Redesigning a minibinder for a TfoX N-terminal domain-containing protein

The target was a TfoX N-terminal domain-containing protein from Bacteroidota.

Target sequence: MAVSKDFLNYVLDQLSSWEGIYTKRMFGGVALFQDGLAFAMIAFNVVYLKVDESNIDKFIAQGSTPLKPFKSDEIVKSFYSVPPDVFENSDEFIVWAKESFEIQIKRNQNK

Starting binder sequence: MTFLEAYKLLRKLAKEKTKNAKSKELKQEYKDLYKEVDEKVKNGKFENNGEKNLVEDWISKLQ

The two are predicted to dock like this:
Amino acid sequence: MAVSKDFLNYVLDQLSSWEGIYTKRMFGGVALFQDGLAFAMIAFNVVYLKVDESNIDKFIAQGSTPLKPFKSDEIVKSFYSVPPDVFENSDEFIVWAKESFEIQIKRNQNK
Amino acid sequence: MTFLEAYKLLRKLAKEKTKNAKSKELKQEYKDLYKEVDEKVKNGKFENNGEKNLVEDWISKLQ
Repeated sequence: MAVSKDFLNYVLDQLSSWEGIYTKRMFGGVALFQDGLAFAMIAFNVVYLKVDESNIDKFIAQGSTPLKPFKSDEIVKSFYSVPPDVFENSDEFIVWAKESFEIQIKRNQNK
Repeated sequence: MTFLEAYKLLRKLAKEKTKNAKSKELKQEYKDLYKEVDEKVKNGKFENNGEKNLVEDWISKLQ
């Protein structure tokens, strides 16, 4: 799951007004963290955001697809690609990214 | 499940997927996953719940 340095830097620039984001290389891609919670994955020079029932419909409506880390039928259904129009609008991208972060906050509060 | 238990399970699944992979490229992808996860099991520091959550997401995909 190749991630170019230029693409990673572009993603971080788009998110730069949201302070505290850091990255880790994981599972062949790059995971984006805020407050110890991974809200996004970068793979194949595409950004994927964490989804659940609260936000997935708008991803699907705009033609987003799930993360597929292997050349197989296996998919990571809880990460969906960010629509190009959203990604190119940093304010909107940050809104969607913060929703994904809130999913991970709620996941950590369960039980 | 603990961090270590989760990483050990993912390592096991990656090994099984490597054995059953239908192409050389897919086999190499699972081998690369195994290598990363094995290093974490042997020498890793576990920093936060977000890391474990991603491991769990990958476990769910490979089961």

All structures and binding effects here were predicted by a model, and experiments might show something different.

The first round made two mutations in the binder, Asn48→Asp in a loop and Asn53→Asp in helix 3. Asn48 had hydrogen-bonded to target Tyr22 and rested against Gly36, while Asn53 had contacted target Arg107. Predicted binding after these mutations was much stronger, and the variant became the parent sequence, the base for further changes. Both aspartates kept the old contacts. Asp48 added a salt bridge to target Lys24 and packing against Tyr22 and Phe33, while Asp53 added salt bridges to target Arg107 and Lys111 and a hydrogen bond to Asn108. Aspartate probably suited these basic surroundings by supplying negative charge with little change of shape, although neither mutation was tested alone.

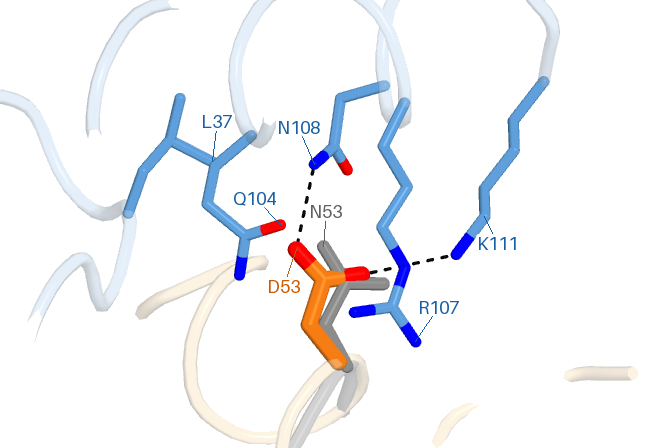
Asn53→Asp near target Arg107, Asn108 and Lys111, with the old side chain in gray, the new one in orange and target residues in blue. The close-ups each come from a single predicted structure, whose polar contacts are dashed; the text counts only contacts that most of the models share.

Round 2 introduced Glu29→Tyr and Glu36→Thr in helix 2. Glu29 had lain against target Phe70 and Lys71, and Glu36 against target Met26 and Phe27, each also forming a hydrogen bond to the target's backbone. Against the parent sequence, the pair was predicted to leave a far poorer binder and was dropped. The binder could not be placed reliably on the target, so the loss of those hydrogen bonds was only a possible cause.

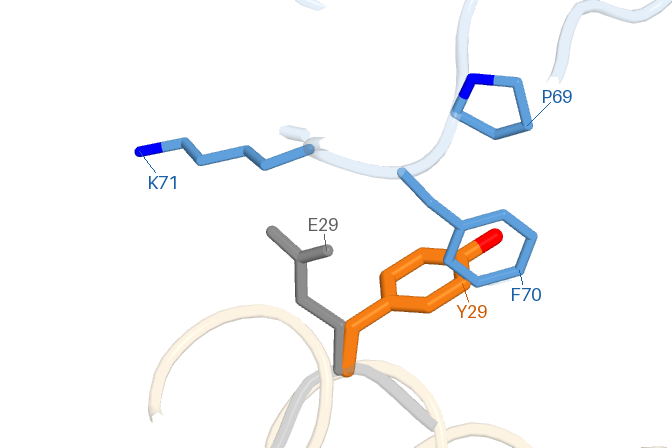
Glu29→Tyr near target Pro69, Phe70 and Lys71, with the variant laid onto the parent's pose.

Round 3 paired Leu26→Glu in helix 2 with Gly50→Lys near the start of helix 3. Leu26 had touched target Lys71 and Ser72, and Gly50 had shared a backbone hydrogen bond with target Gly36. This variant of the parent sequence was a much weaker binder in the prediction and was set aside. No dependable structure emerged. A lysine may not have fitted where the two backbones met, but losing the leucine's packing could also have mattered.

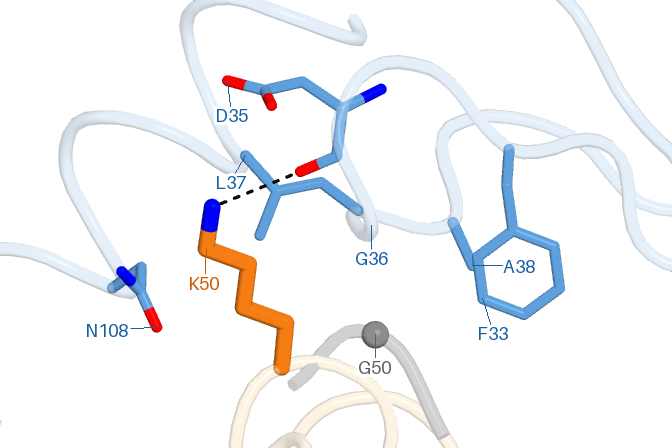
Gly50→Lys beside target Phe33, Gly36, Leu37 and Ala38.

Round 4 tried Asp48→Pro and Asp57→Glu. Asp48 had engaged target Tyr22, Lys24, Phe33 and Gly36, while Asp57 in helix 3 had formed salt bridges with target Lys50 and Arg107. When the mutations were modeled, the complex was greatly destabilized, and neither was kept. Pro48 only grazed target Gly36. Glu57 held target Lys50 and gained a hydrogen bond to Ser78, but lost Arg107. Each site thus gave up a salt bridge, which plausibly contributed.

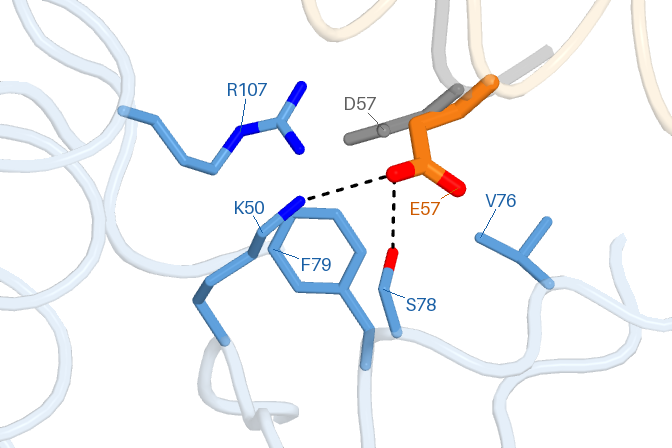
Asp57→Glu among target Lys50, Ser78 and Arg107.

Round 5 made the single mutation Asp53→Glu, at the residue that had engaged target Arg107, Asn108 and Lys111. In this binder, the mutation sharply reduced predicted binding, so Asp53 stayed. Glu53 still leaned on target Arg107 and hydrogen-bonded to Asn108, but both salt bridges and the backbone hydrogen bond with Arg107 were gone. Since the charge was unchanged, the extra methylene group apparently put the carboxylate in a less useful place.

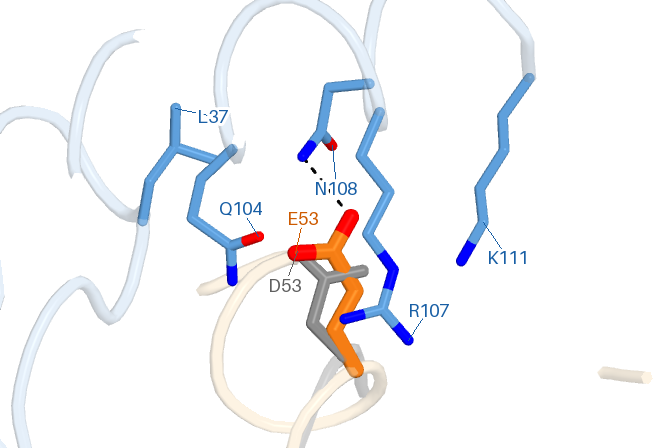
Asp53→Glu beside target Arg107, Asn108 and Lys111.

Round 6 combined Asn49→Ile and Val55→Ala in helix 3. Asn49 had made a backbone hydrogen bond with target Gly36, and Val55 had scarcely reached target Phe27. With these mutations, the binder was predicted to rank above the parent sequence, and it became the new parent. Ile49 kept the backbone bond and packed against target Leu37 and Asn108, while Ala55 remained marginal. Binder Tyr7 and Leu54 also gained contact with target Phe27, and binder Trp58 with target Met41. Added nonpolar packing was a likely reason, though the credit could not be divided between the mutations.

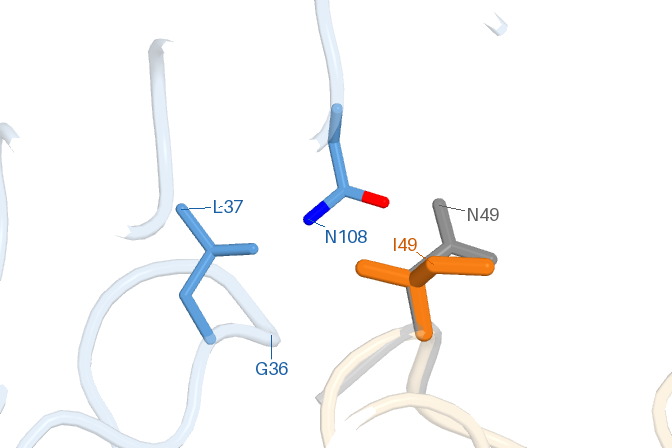
Asn49→Ile next to target Gly36, Leu37 and Asn108.

Round 7 tested Leu33→Trp and Glu36→Lys in helix 2. Leu33 had touched target Phe27 and Phe70, and Glu36 had touched target Met26 and Phe27, bonding to the latter's backbone. Computed binding after the mutations was weaker, and they were discarded. Trp33 reached the same two rings, while Lys36 lay against target Phe27 and Gly28 without the hydrogen bond. Binder Ile49 also lost its hold on target Gly36 and Leu37. Lysine's inability to accept a hydrogen bond, or tryptophan's bulk, may have been responsible.

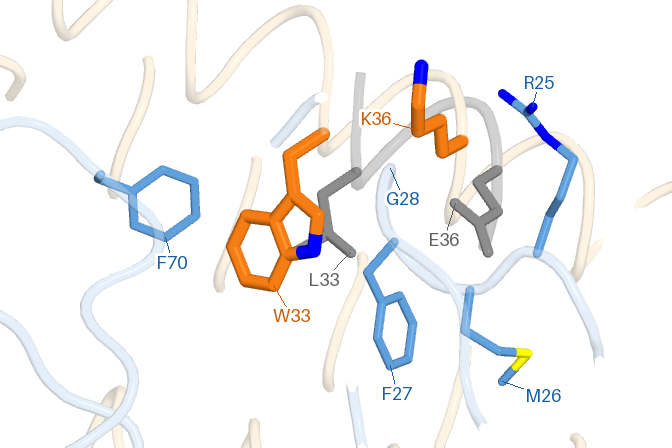
Glu36→Lys and Leu33→Trp with target Met26, Phe27, Gly28 and Phe70.

Round 8 made Trp58→Phe in helix 3, where the tryptophan had covered a hydrophobic patch of target Phe27, Met41, Leu67, Pro69, Phe70 and Val76. Against the parent sequence, the mutation was predicted to leave binding about unchanged, and Trp58 was retained. Phe58 lost target Met41 and Leu67 but kept the others and reached Met1, while binder Val37 and Ala55 settled against target Phe27. A smaller aromatic ring seemed sufficient here.

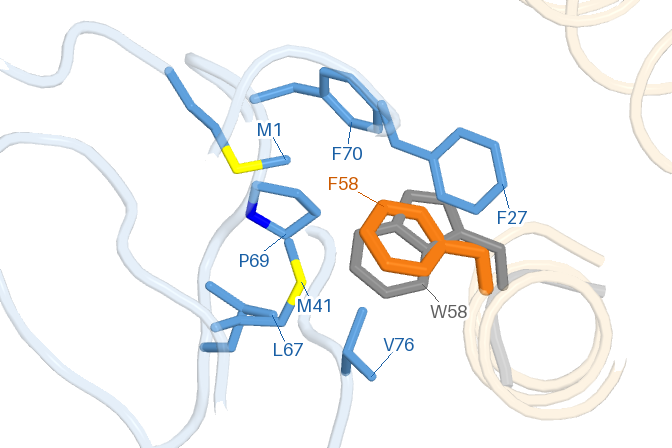
Trp58→Phe among target Phe27, Met41, Leu67, Pro69, Phe70 and Val76.

Round 9 brought Gly50→Ile together with Leu54→Phe. Gly50 had bonded to the backbone of target Gly36, and Leu54, a helical turn away, had nestled among target Met26, Phe27, Ala38, Met41 and Phe79. As a variant of the parent sequence, this was predicted to be a far weaker binder, and it went no further. Its position on the target was uncertain. Both mutations added bulk at closely fitted sites, so crowding was a reasonable guess.

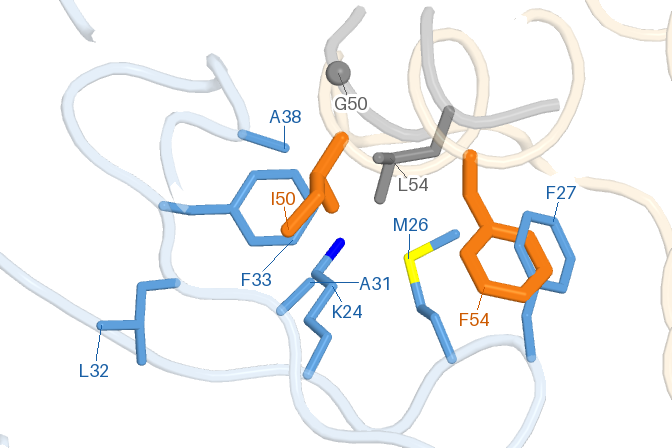
Leu54→Phe and Gly50→Ile near target Met26, Phe27, Phe33 and Ala38, with the variant superimposed on the parent's pose.

Round 10 tried Tyr30→Ala and Gly50→Ser. Tyr30 in helix 2 had packed against target Phe70 and hydrogen-bonded to Glu74, while Gly50 had met target Gly36. When the pair was modeled, the complex was strongly destabilized, and the parent sequence stood. Ser50 kept the backbone bond and added hydrogen bonds to target Ala38 and Gln104. Ala30, however, hardly reached target Phe70, and binder Leu26 and Glu29 lost contact with target Ser72 and Lys71, respectively. The contacts suggested a loosened helix 2, although a cost from serine could not be excluded.

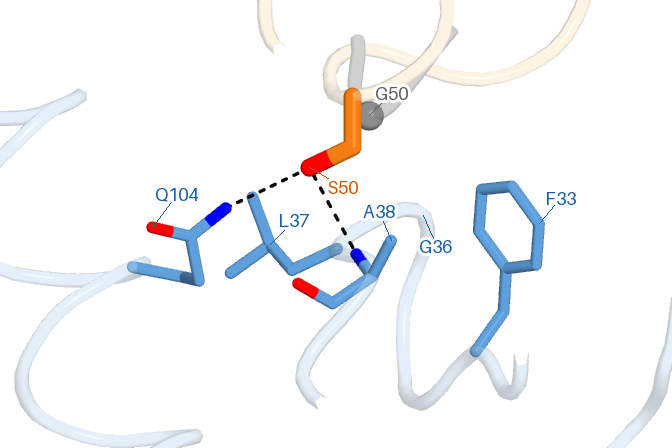
Gly50→Ser beside target Gly36, Leu37, Ala38 and Gln104.

Round 11 made Glu29→Gln, where the glutamate had touched target Phe70 and Lys71 and bonded to the Lys71 backbone. In this binder, the mutation did not appreciably alter predicted binding and was not adopted. Gln29 lost the packing against target Lys71 but kept the hydrogen bond and the Phe70 contact. This position therefore appeared not to need a negative charge.

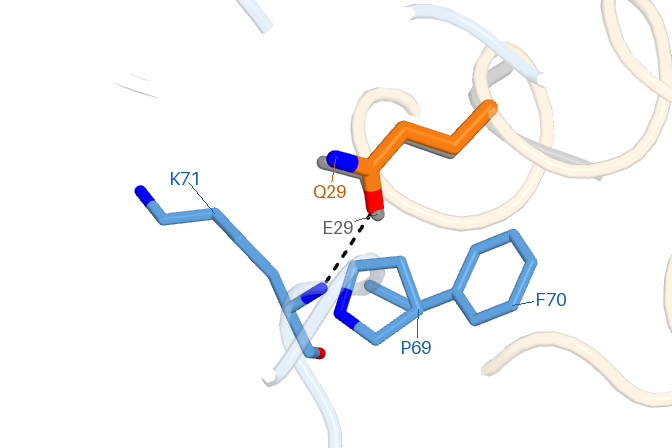
Glu29→Gln alongside target Pro69, Phe70 and Lys71.

Round 12 turned to helix 1 with Tyr7→Phe, at a residue that had rested on target Phe27. With this mutation, the binder was expected to rank alongside the parent sequence, which was kept. Phe7 made the same contact, suggesting that the tyrosine's hydroxyl group contributed little.

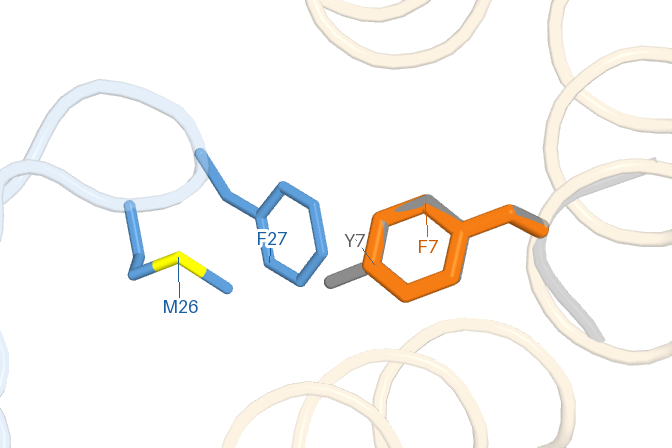
Tyr7→Phe near target Met26 and Phe27.

Round 13 combined Glu47→Tyr and Gly50→Met. Glu47 in the loop had formed a salt bridge with target Lys24, and Gly50 had made its backbone bond with target Gly36. Predicted binding after the two mutations was much weaker, and both were rejected. The model gave no trustworthy arrangement of the complex. Removing a charge partner for Lys24 and putting a long side chain where the backbones met were both plausible causes.

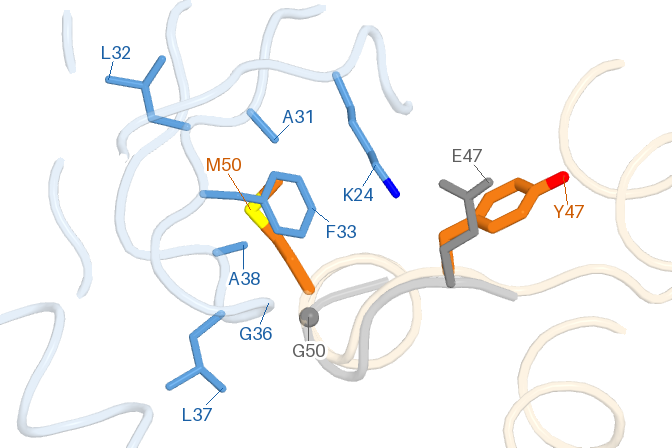
Gly50→Met and Glu47→Tyr near target Lys24, Phe33 and Gly36, with the variant overlaid on the parent's pose.

Round 14 introduced Tyr30→Lys and Ala55→Phe. Tyr30 had engaged target Phe70 and Glu74, whereas Ala55 had only brushed target Phe27. Against the parent sequence, the mutations were predicted to leave a much poorer binder and were not kept. There was no reliable structure to inspect. As in round 10, losing the aromatic ring at binder position 30 may have hurt, but the phenylalanine might also have lacked room.

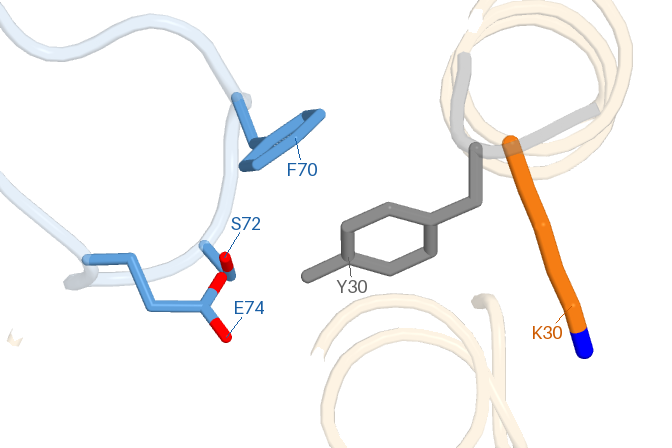
Tyr30→Lys with target Phe70, Ser72 and Glu74.

Round 15 tested Leu54→Glu and Asp57→Leu. Leu54 had occupied the nonpolar site around target Met26, Met41 and Phe79, and Asp57 had paired with target Lys50 and Arg107. This variant of the parent sequence was computed to be a far weaker binder and was abandoned. Its new contacts could not be determined with confidence. Burying a carboxylate among nonpolar groups is generally costly, which made Glu54 a suspect, although the mutation at position 57 also removed a charge.

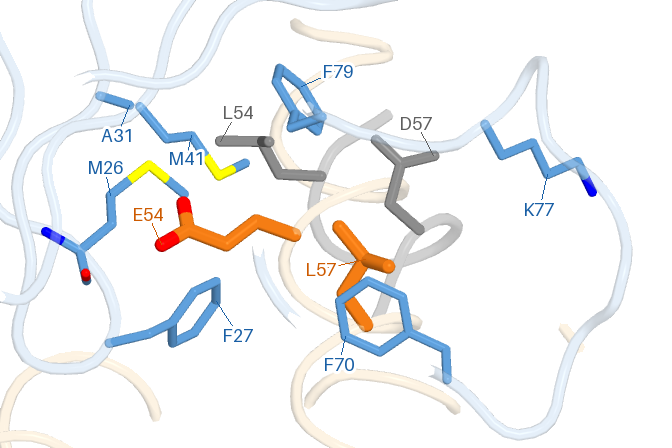
Leu54→Glu and Asp57→Leu among target Met26, Phe27, Met41 and Phe79.

Round 16 paired Asp57→Ile with Trp58→Phe. Asp57 had bridged target Lys50 and Arg107, and Trp58 had covered the patch around target Phe27 and Phe70. When these mutations were modeled, the stability of the complex was essentially unaffected, so the parent sequence remained. Ile57 made only glancing contacts, Phe58 kept target Phe27, Pro69 and Phe70, and binder Asp53 gained a hydrogen bond to target Gln104. Because Trp58→Phe alone had also been neutral, the Asp57 salt bridges seemed dispensable. That pointed toward Pro48 and Glu54 in rounds 4 and 15, without proving either responsible.

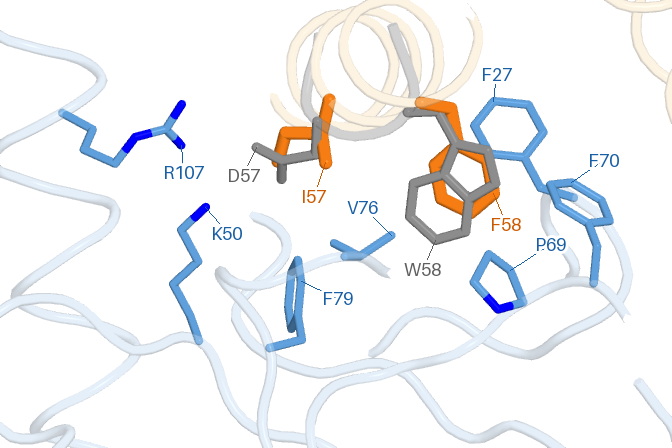
Trp58→Phe and Asp57→Ile with target Phe27, Lys50, Phe70 and Arg107.

Round 17 made Glu29→Trp and Asp48→Tyr. Glu29 had contacted target Phe70 and Lys71, and Asp48 had bonded to target Tyr22 and Lys24. In this binder, the pair reduced predicted binding and was dropped. Trp29 lay against target Pro69 and Phe70, and Tyr48 against target Tyr22, Phe33 and Gly36, but the hydrogen bonds at both sites and the Lys24 salt bridge from position 48 disappeared. Binder Glu25 also lost its salt bridge to target Lys71. Aromatic packing apparently did not make up for these polar interactions.

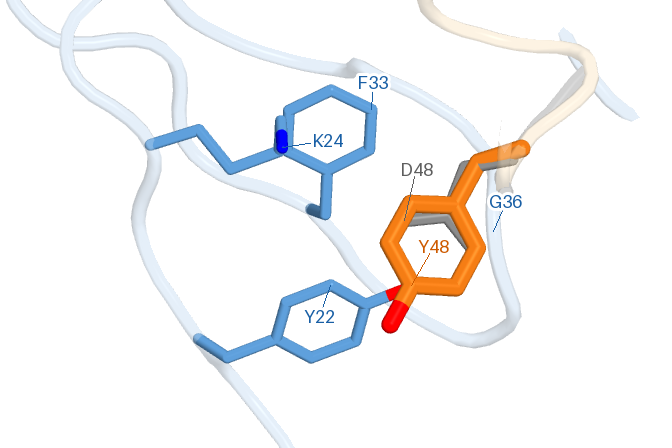
Asp48→Tyr beside target Tyr22, Lys24, Phe33 and Gly36.

Round 18 tried Lys61→Ala near the end of helix 3, where the lysine had lain against target Ile75 and Val76. With this mutation, the binder was predicted to rank above the parent sequence and replaced it. Ala61 touched only target Val76, and binder Tyr30 gained packing against target Glu74. These small changes did not clearly explain the gain, though alanine's preference for helices or the removal of a positive charge may have helped.

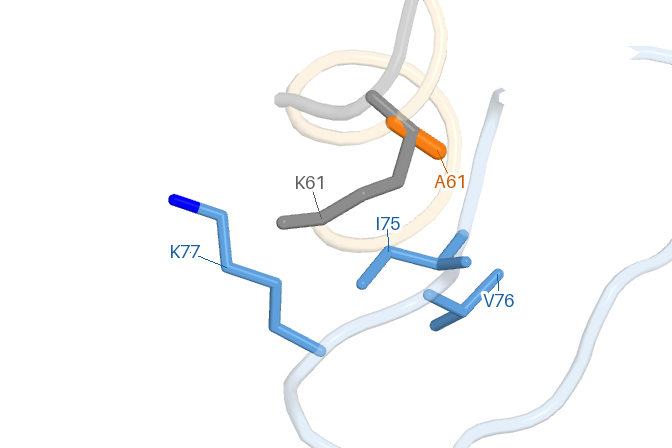
Lys61→Ala next to target Ile75, Val76 and Lys77.

Round 19 made Lys17→Asn in helix 1, where the lysine had formed a salt bridge with target Glu74. Predicted binding after the mutation was about the same, and Lys17 stayed. Asn17 barely reached target Glu74, so the salt bridge had probably added little, as is common for charge pairs exposed to water.

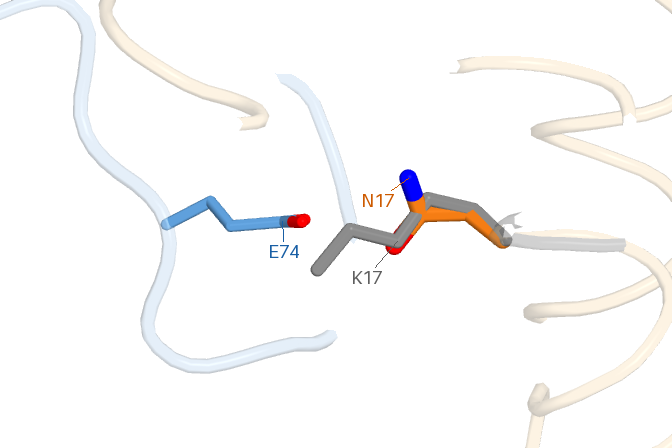
Lys17→Asn near target Glu74.

The best design was the parent sequence established in round 18. It carried Asn48→Asp, Asn49→Ile, Asn53→Asp, Val55→Ala and Lys61→Ala, had a confidently modeled interface, and was predicted to bind far better than the starting binder.

Final binder sequence: MTFLEAYKLLRKLAKEKTKNAKSKELKQEYKDLYKEVDEKVKNGKFEDIGEKDLAEDWISALQ

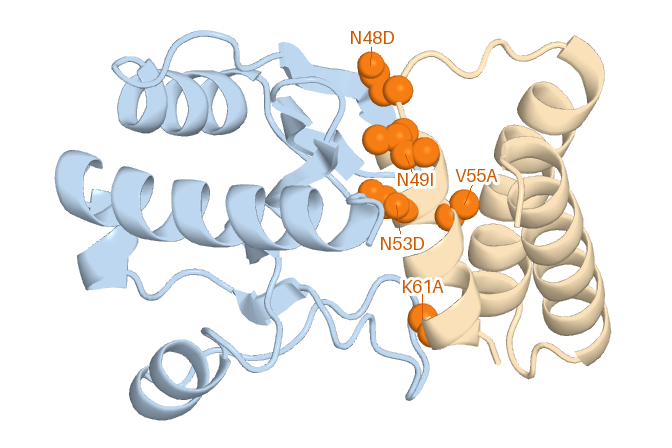
The whole final complex, with the target in pale blue, the binder in pale orange and the side chains that differ from the start as orange spheres.

For this target, the predictions favored a hydrophobic center bordered by well-placed acidic groups. In the center, binder Leu54 fitted among target Met26, Phe27, Ala38, Met41 and Phe79, while binder Leu33 and an aromatic residue at position 58, either tryptophan or phenylalanine, covered target Phe27 and Phe70. Binder Tyr30 extended the contact to target Glu74, and binder Glu36 bonded to the backbone of target Phe27. At the border, the predictions favored binder Asp48 facing target Tyr22 and Lys24, and binder Asp53 facing target Arg107 and Asn108, where even glutamate fared much worse. They also favored alanine at binder position 61 and the combination of Ile49 with Ala55, while the charges at positions 17, 29 and 57 appeared optional.

The predictions argued for keeping binder Gly50 against target Gly36, since every variant that replaced it fared far worse, though each carried a second mutation. With the same caution about paired changes, they argued against charge or extra bulk at position 54, removing the ring at position 30, and giving up the hydrogen bonds at positions 29, 36 and 48 for packing alone.